# Side-chain changes in a minibinder against a bacterial sigma 54 modulation protein

The target was a bacterial sigma 54 modulation protein, also called S30EA ribosomal protein, and the sequence used may be one domain of it. The site comprised several beta strands, a neighbouring loop and one face of a helix. The binder was an 86-residue miniprotein. All structures and outcomes below were computed from models of the interface, not measured.

Target sequence: MKVQLNTDKNVQADESLVNHAQEALETALGRFGDQILRVEVHVSDVNGGKSGDNDKHCTMEARVENRPPVVASHDADTVRAAVTGAARKLQRVLDSSFGKLGA

Starting binder sequence: MIFRIIVKVPDPKNPKEFLPDVPPEWILVYVDDDLSPEEIRRDYKELTLFAMSKKYGLSEKELAEFWREIIKSSKENKENEPYLNL

Co-folded model of the target and the binder:
Amino acid sequence: MKVQLNTDKNVQADESLVNHAQEALETALGRFGDQILRVEVHVSDVNGGKSGDNDKHCTMEARVENRPPVVASHDADTVRAAVTGAARKLQRVLDSSFGKLGA
Amino acid sequence: MIFRIIVKVPDPKNPKEFLPDVPPEWILVYVDDDLSPEEIRRDYKELTLFAMSKKYGLSEKELAEFWREIIKSSKENKENEPYLNL
């Protein structure tokens, strides 16, 4: 599964964040296998301060083979939590879209 | 909430117009259930523009200037009705 991560200038995009995003998406979407062609991830920080007011924002778009793309976002107090939350929302949509296949 | 929006494909050479004779395409949009109606509308627009930008290779700014036409086109499709109850 290809993961592309972009951030605004207020968010440090380092190897640790990239690895976390890949891990969160593999955990959330791995059961869909090669059907997930690419996930575009964008992380931003609305306020660069030390606020705990869910100021980290993650938006994700998953491109799925032969299906509509899926988009979701999540706000959280940390970048890592925003990424994990957005990935779980993609999973919920894809579970709904693919749920009939396993039955 | 999961919204299924059907959008006409923007013309990359003229993003304020749609490609003729190209079937509309689906986008699945997840919006949280516990948001106010204003927040739902904002998130729905933001997520739709993000997906279209990535899908069609257009800037979100270009698409945002065209949002009124995008949403008008989407509402003309009866298949969106069960999922566009905003």

Each variant was made from, and compared with, the best binder so far, called the parent sequence. Changed positions always belong to the binder.

## The second strand, its adjoining loop and the first helix

Changing I to V at position 27 gave a far poorer predicted binder. I27, in the binder's second strand, only grazed target P68, P69 and V71, yet removing one methyl group left no reliable binding pose. Such light contacts did not explain the size of the effect.

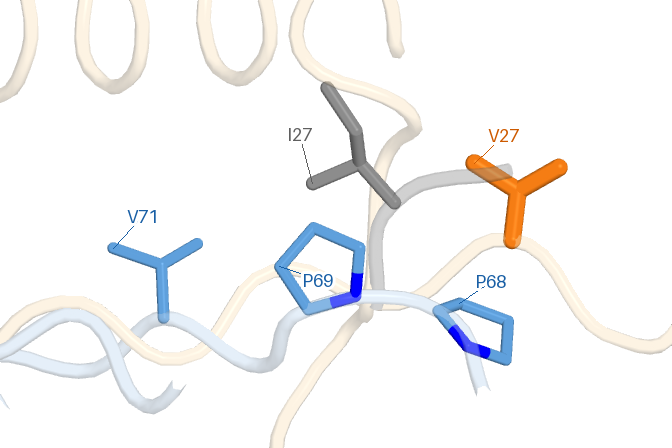
I to V at position 27, overlaid on the parent pose, with the old side chain gray, the new one orange and target P68, P69 and V71 blue. In every panel, a dashed line is a polar contact in that particular model; the discussion ignores those that don't recur across predictions.

L to A at position 47 was predicted to be severely damaging. From the first helix, L47 rested against target V71, A72 and S73. Alanine was probably too short to cover this patch, and the variant could not be placed with confidence.

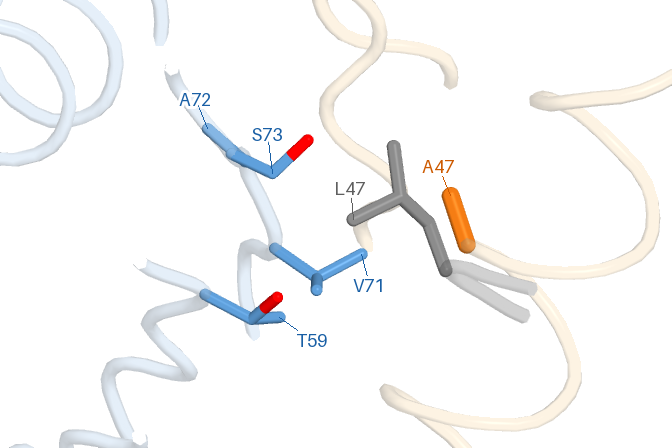
L to A at position 47, overlaid on the parent pose, with target T59, V71, A72 and S73.

F to Y at position 50 came out behind in the prediction. F50, also in the first helix, lay across target strand residues H42, T59, M60 and E61. Tyrosine kept the ring but added a hydroxyl that may have been costly to bury, and the pose became uncertain.

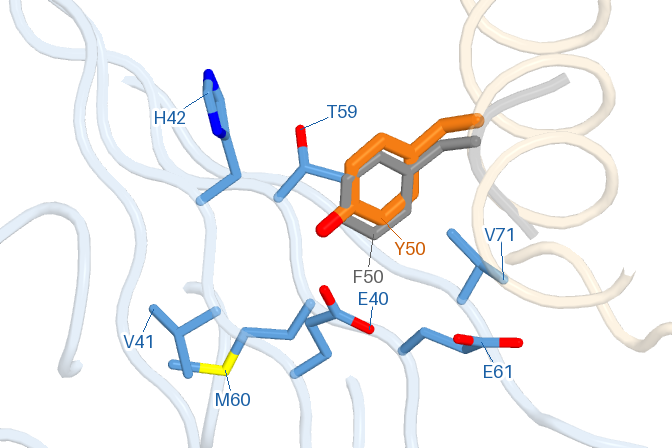
F to Y at position 50, with target residues including H42, T59, M60 and E61.

The variant with D to Y at position 32 was far inferior by the score. The binder's loop residue D32 had formed a salt bridge with target K89. A bulky, neutral ring could not supply that charge pairing, which may explain why no dependable pose emerged.

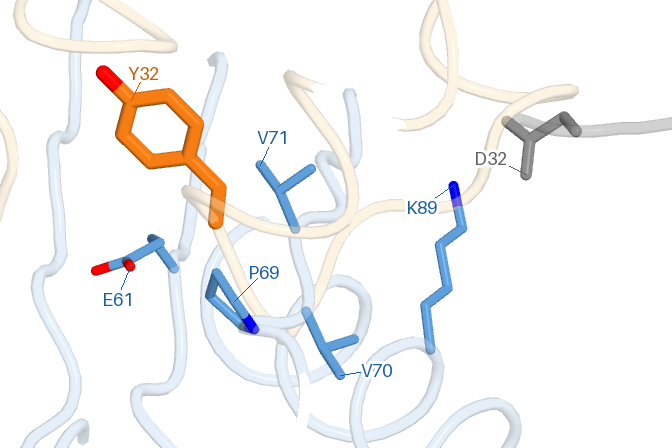
D to Y at position 32, overlaid on the parent pose, with target residues including V71 and K89.

L to F at position 47 was predicted to diminish binding sharply. Leucine's packing against target V71, A72 and S73 gave way to an uncertain complex. Since alanine had also fared badly, the position appeared to need a particular size and shape as well as a nonpolar side chain.

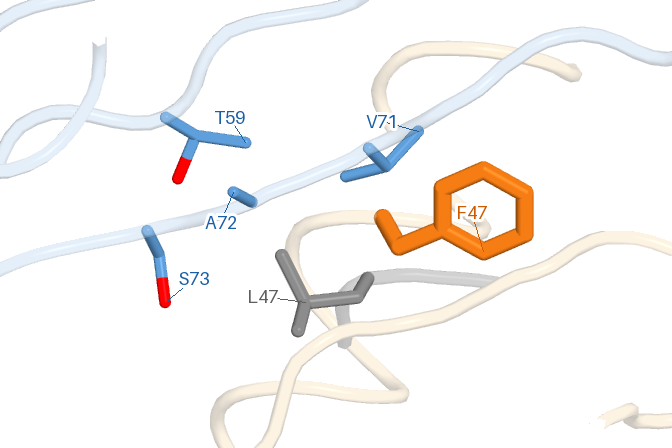
L to F at position 47, with target T59, V71, A72 and S73.

Changing Y to E at position 30 produced a much poorer predicted binder. Y30, in the second strand, made a backbone hydrogen bond with target V71, packed against A72, K89 and V93, and hydrogen-bonded to R92. Glutamate yielded no trustworthy pose, suggesting that a negative charge near those basic residues could not replace the ring's broad packing.

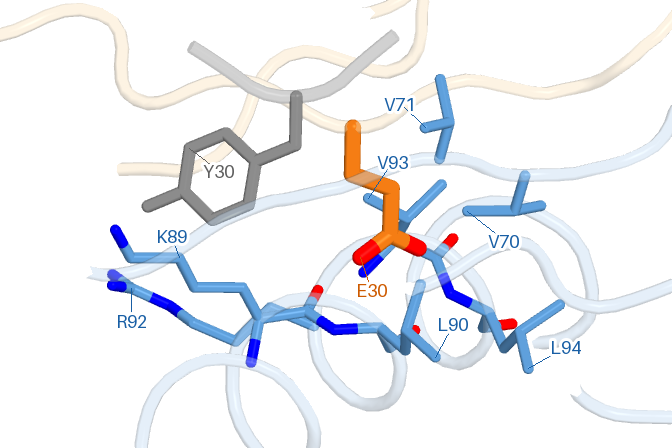
Y to E at position 30, overlaid on the parent pose, with target residues including V71, K89, R92 and V93.

## The nonpolar contacts and their surroundings

W to M at position 26 was predicted to be advantageous, and the change entered the parent sequence. Both side chains reached from the second strand to target loop residue P68. Flexible methionine may have fitted the proline ring more easily, although the unchanged contact gave no clear reason.

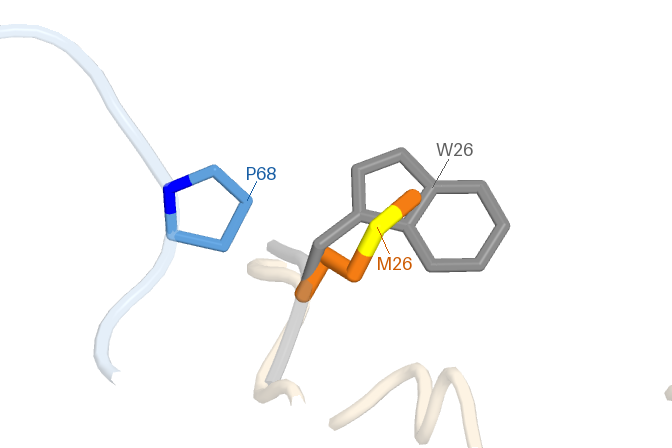
W to M at position 26, with target P68.

R to H at position 4, together with L to Y at position 47, came out far behind in the prediction. R4, in the first strand, had no persistent target contact, whereas L47 covered target V71, A72 and S73. The variant had no reliable pose. A poor aromatic fit at position 47 would agree with the phenylalanine result, but the two changes were not separated.

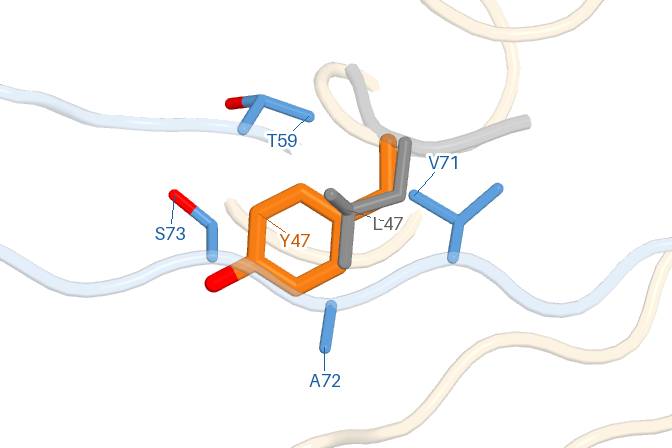
L to Y at position 47, with target T59, V71, A72 and S73.

E to K at position 17, together with E to N at position 81, gave a better predicted binder, and both were carried forward. Neither loop position touched the target consistently before or after, so contacts did not account for the gain. The pair made the binder's net charge more positive, but neither change could be credited alone.

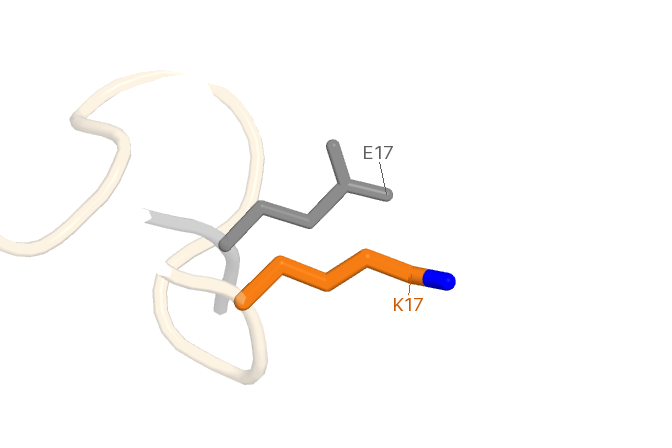
E to K at position 17, with no target residue near enough to be drawn.

I to S at position 2 was predicted to be highly damaging. In the first strand, I2 had leaned on V93 of the target helix. Small, polar serine probably gave up that hydrophobic contact, and the binder's placement became uncertain.

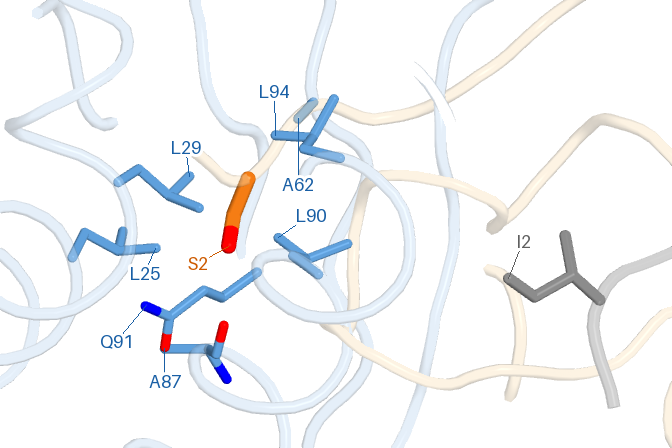
I to S at position 2, overlaid on the parent pose, with target residues including L90, Q91 and L94.

E to K at position 46 was predicted to be tolerated, with essentially no difference, and the parent sequence was kept. Neither residue at this first-helix position made a lasting target contact, which may be why reversing the charge mattered so little.

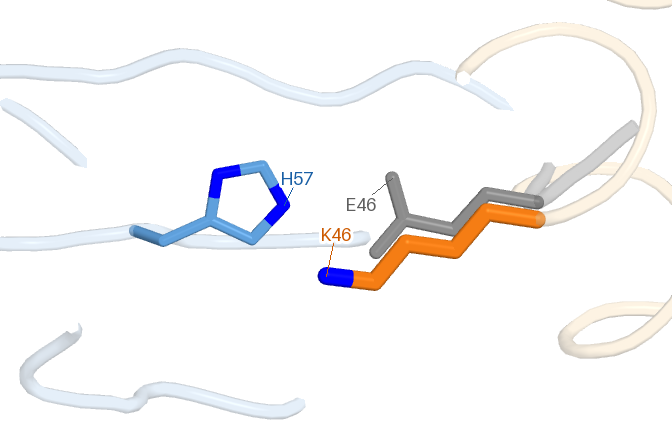
E to K at position 46, with target H57.

The variant with I to R at position 27 was far inferior by the score. Isoleucine had only brushed target P68, P69 and V71, but arginine left no convincing pose. Taken with the valine result, this suggested that I27 might help to hold the binder's own strand in shape.

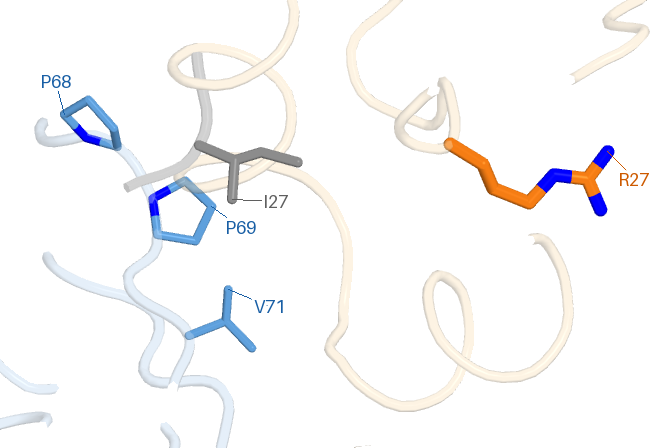
I to R at position 27, overlaid on the parent pose, with target P68, P69 and V71.

K to I at position 78 was predicted to boost binding and joined the parent sequence. This position in the fourth helix had no regular contact with the target as either a charged or a nonpolar residue. An indirect effect on the binder's fold was possible, but the interface offered no explanation.

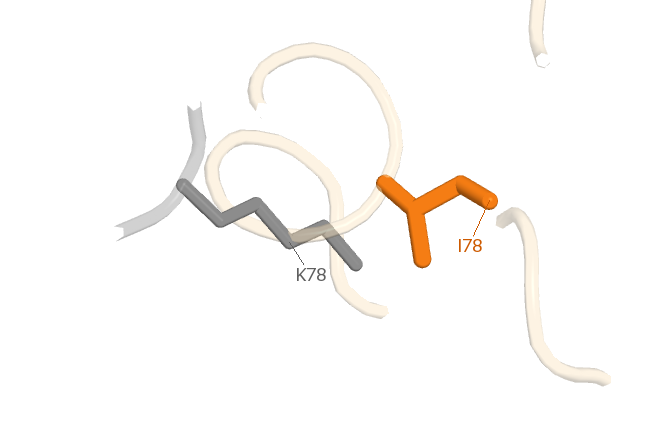
K to I at position 78, with the old binder overlaid on the new pose and no target residue near enough to be drawn.

## The target's sheet face and flanking residues

V to Y at position 29, combined with K to D at position 54, gave a far poorer predicted binder. In the second strand, both V29 and Y29 contacted target V71. In the first helix, K54 had packed against target E40 and made a backbone hydrogen bond to R63. D54 still touched E40 and formed salt bridges with target R38 and R63, but sat close to the like charges of E40 and E61.

Elsewhere, binder I27 and L28 gained packing against target V71 and P68, respectively, and binder E46 gained a hydrogen bond to target H57. Binder Y30 lost contact with target A72, as did binder A51 with target V71. Charge repulsion or crowding by the new ring may have outweighed the added contacts, but neither change was tested alone.

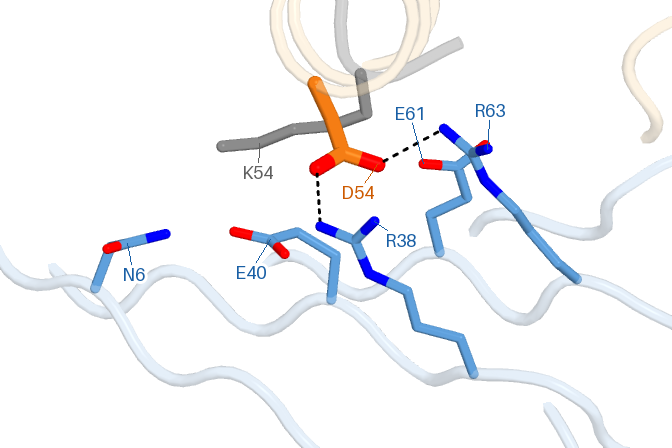
K to D at position 54, with target N6, R38, E40, E61 and R63.

I to W at position 27 was predicted to diminish binding greatly. Tryptophan settled against target P69, which isoleucine had only skimmed, and binder K54 gained contact with target H42. However, binder F50 lost its packing with target M60 and E61, suggesting that the large ring shifted the first helix on the sheet.

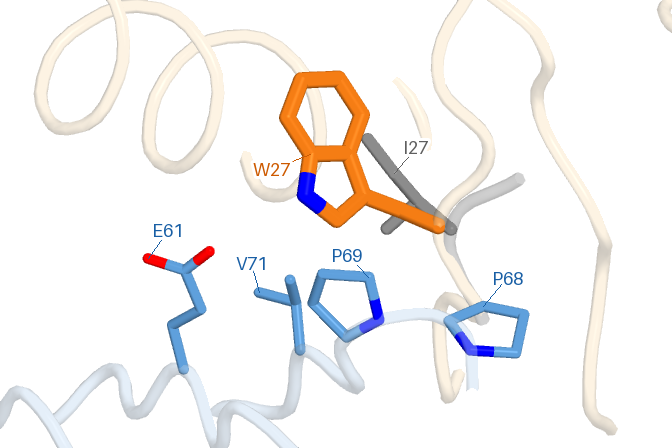
I to W at position 27, with target E61, P68, P69 and V71.

K to R at position 54 came out about level in the prediction and was not adopted. Arginine kept the backbone hydrogen bond to target R63 and formed a salt bridge with E40, where lysine had packed. Binder F50 meanwhile lost contact with target M60, perhaps offsetting any benefit.

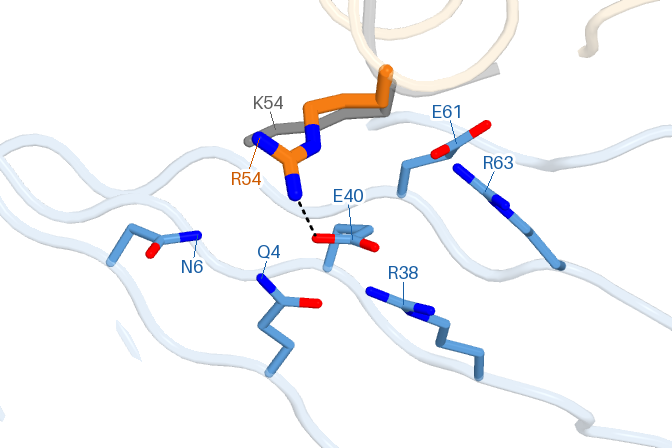
K to R at position 54, with target residues including E40, E61 and R63.

F to H at position 50 was predicted to be strongly damaging. Phenylalanine had spanned target H42, T59, M60 and E61, whereas histidine retained only T59. As with tyrosine, a more polar ring seemed less suited to lying across this surface.

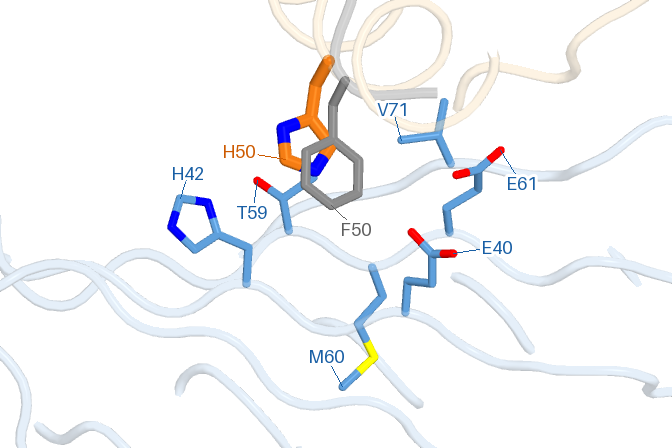
F to H at position 50, with target residues including H42, T59, M60 and E61.

The variant with D to Q at position 32 came out far behind in the prediction. Glutamine still reached target K89, but through a hydrogen bond in place of the salt bridge. Both neutral replacements had now fared badly, pointing to the negative charge as the likely requirement.

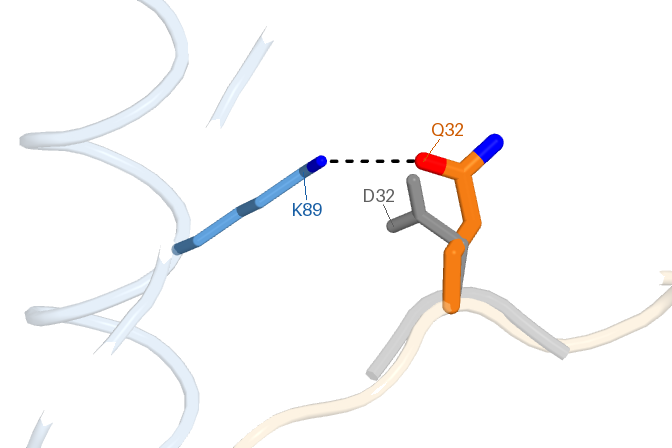
D to Q at position 32, with target K89.

V to E at position 29 was greatly inferior by the score. Valine, a residue well suited to strands, had rested against target V71. Glutamate probably put a charge against this nonpolar contact, and no reliable complex was modelled.

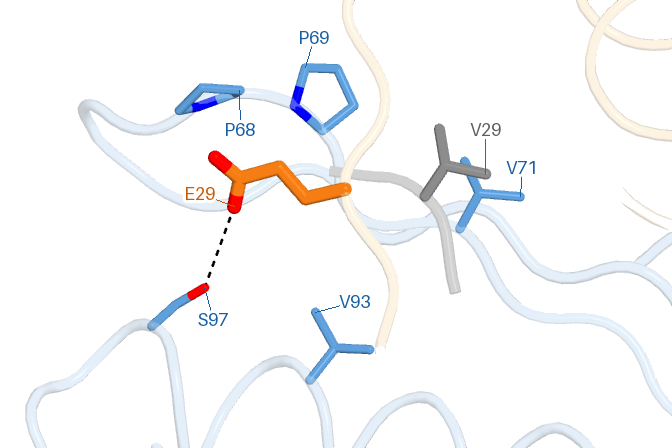
V to E at position 29, with target P68, P69, V71, V93 and S97.

## The interface as a whole

The best design carried E to K at position 17, W to M at position 26, K to I at position 78 and E to N at position 81. It was a far better predicted binder than the start, with a confidently modelled interface. Of its changed residues, only M26 consistently touched the target.

Final binder sequence: MIFRIIVKVPDPKNPKKFLPDVPPEMILVYVDDDLSPEEIRRDYKELTLFAMSKKYGLSEKELAEFWREIIKSSKENIENNPYLNL

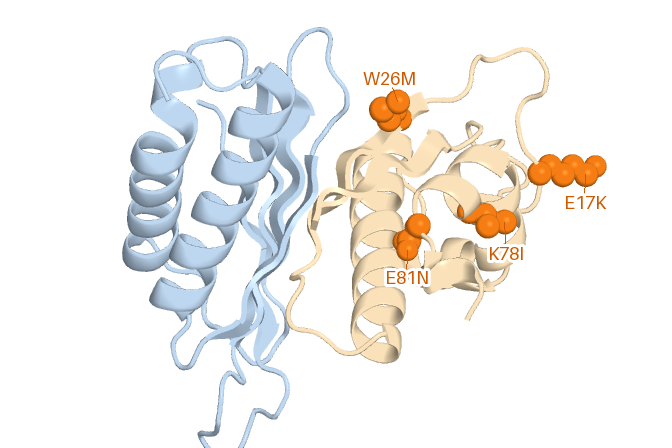
The final complex, with the target pale blue, the binder pale orange and side chains that differ from the start as orange spheres.

The predictions favored a binder strand paired with the target backbone at P69 and V71 through binder L28 and Y30. Around this pairing, they favored hydrophobic I2 and L28 against target V93, methionine over tryptophan at position 26 beside target P68, and compact, nonpolar V29 against target V71. Isoleucine was preferred at position 27 despite its faint contacts. Aromatic Y30 and negatively charged D32 suited the target helix around K89 and R92.

On the binder's first helix, the favored arrangement placed L47 and A51 over target V71, the nonpolar ring of F50 across the sheet, and lysine or arginine at position 54 near target E40. The predictions argued against shrinking or enlarging residues 27 and 47, putting polar or charged replacements at positions 2, 29 and 50, trading the ring at position 30 for an acid, or neutralizing position 32.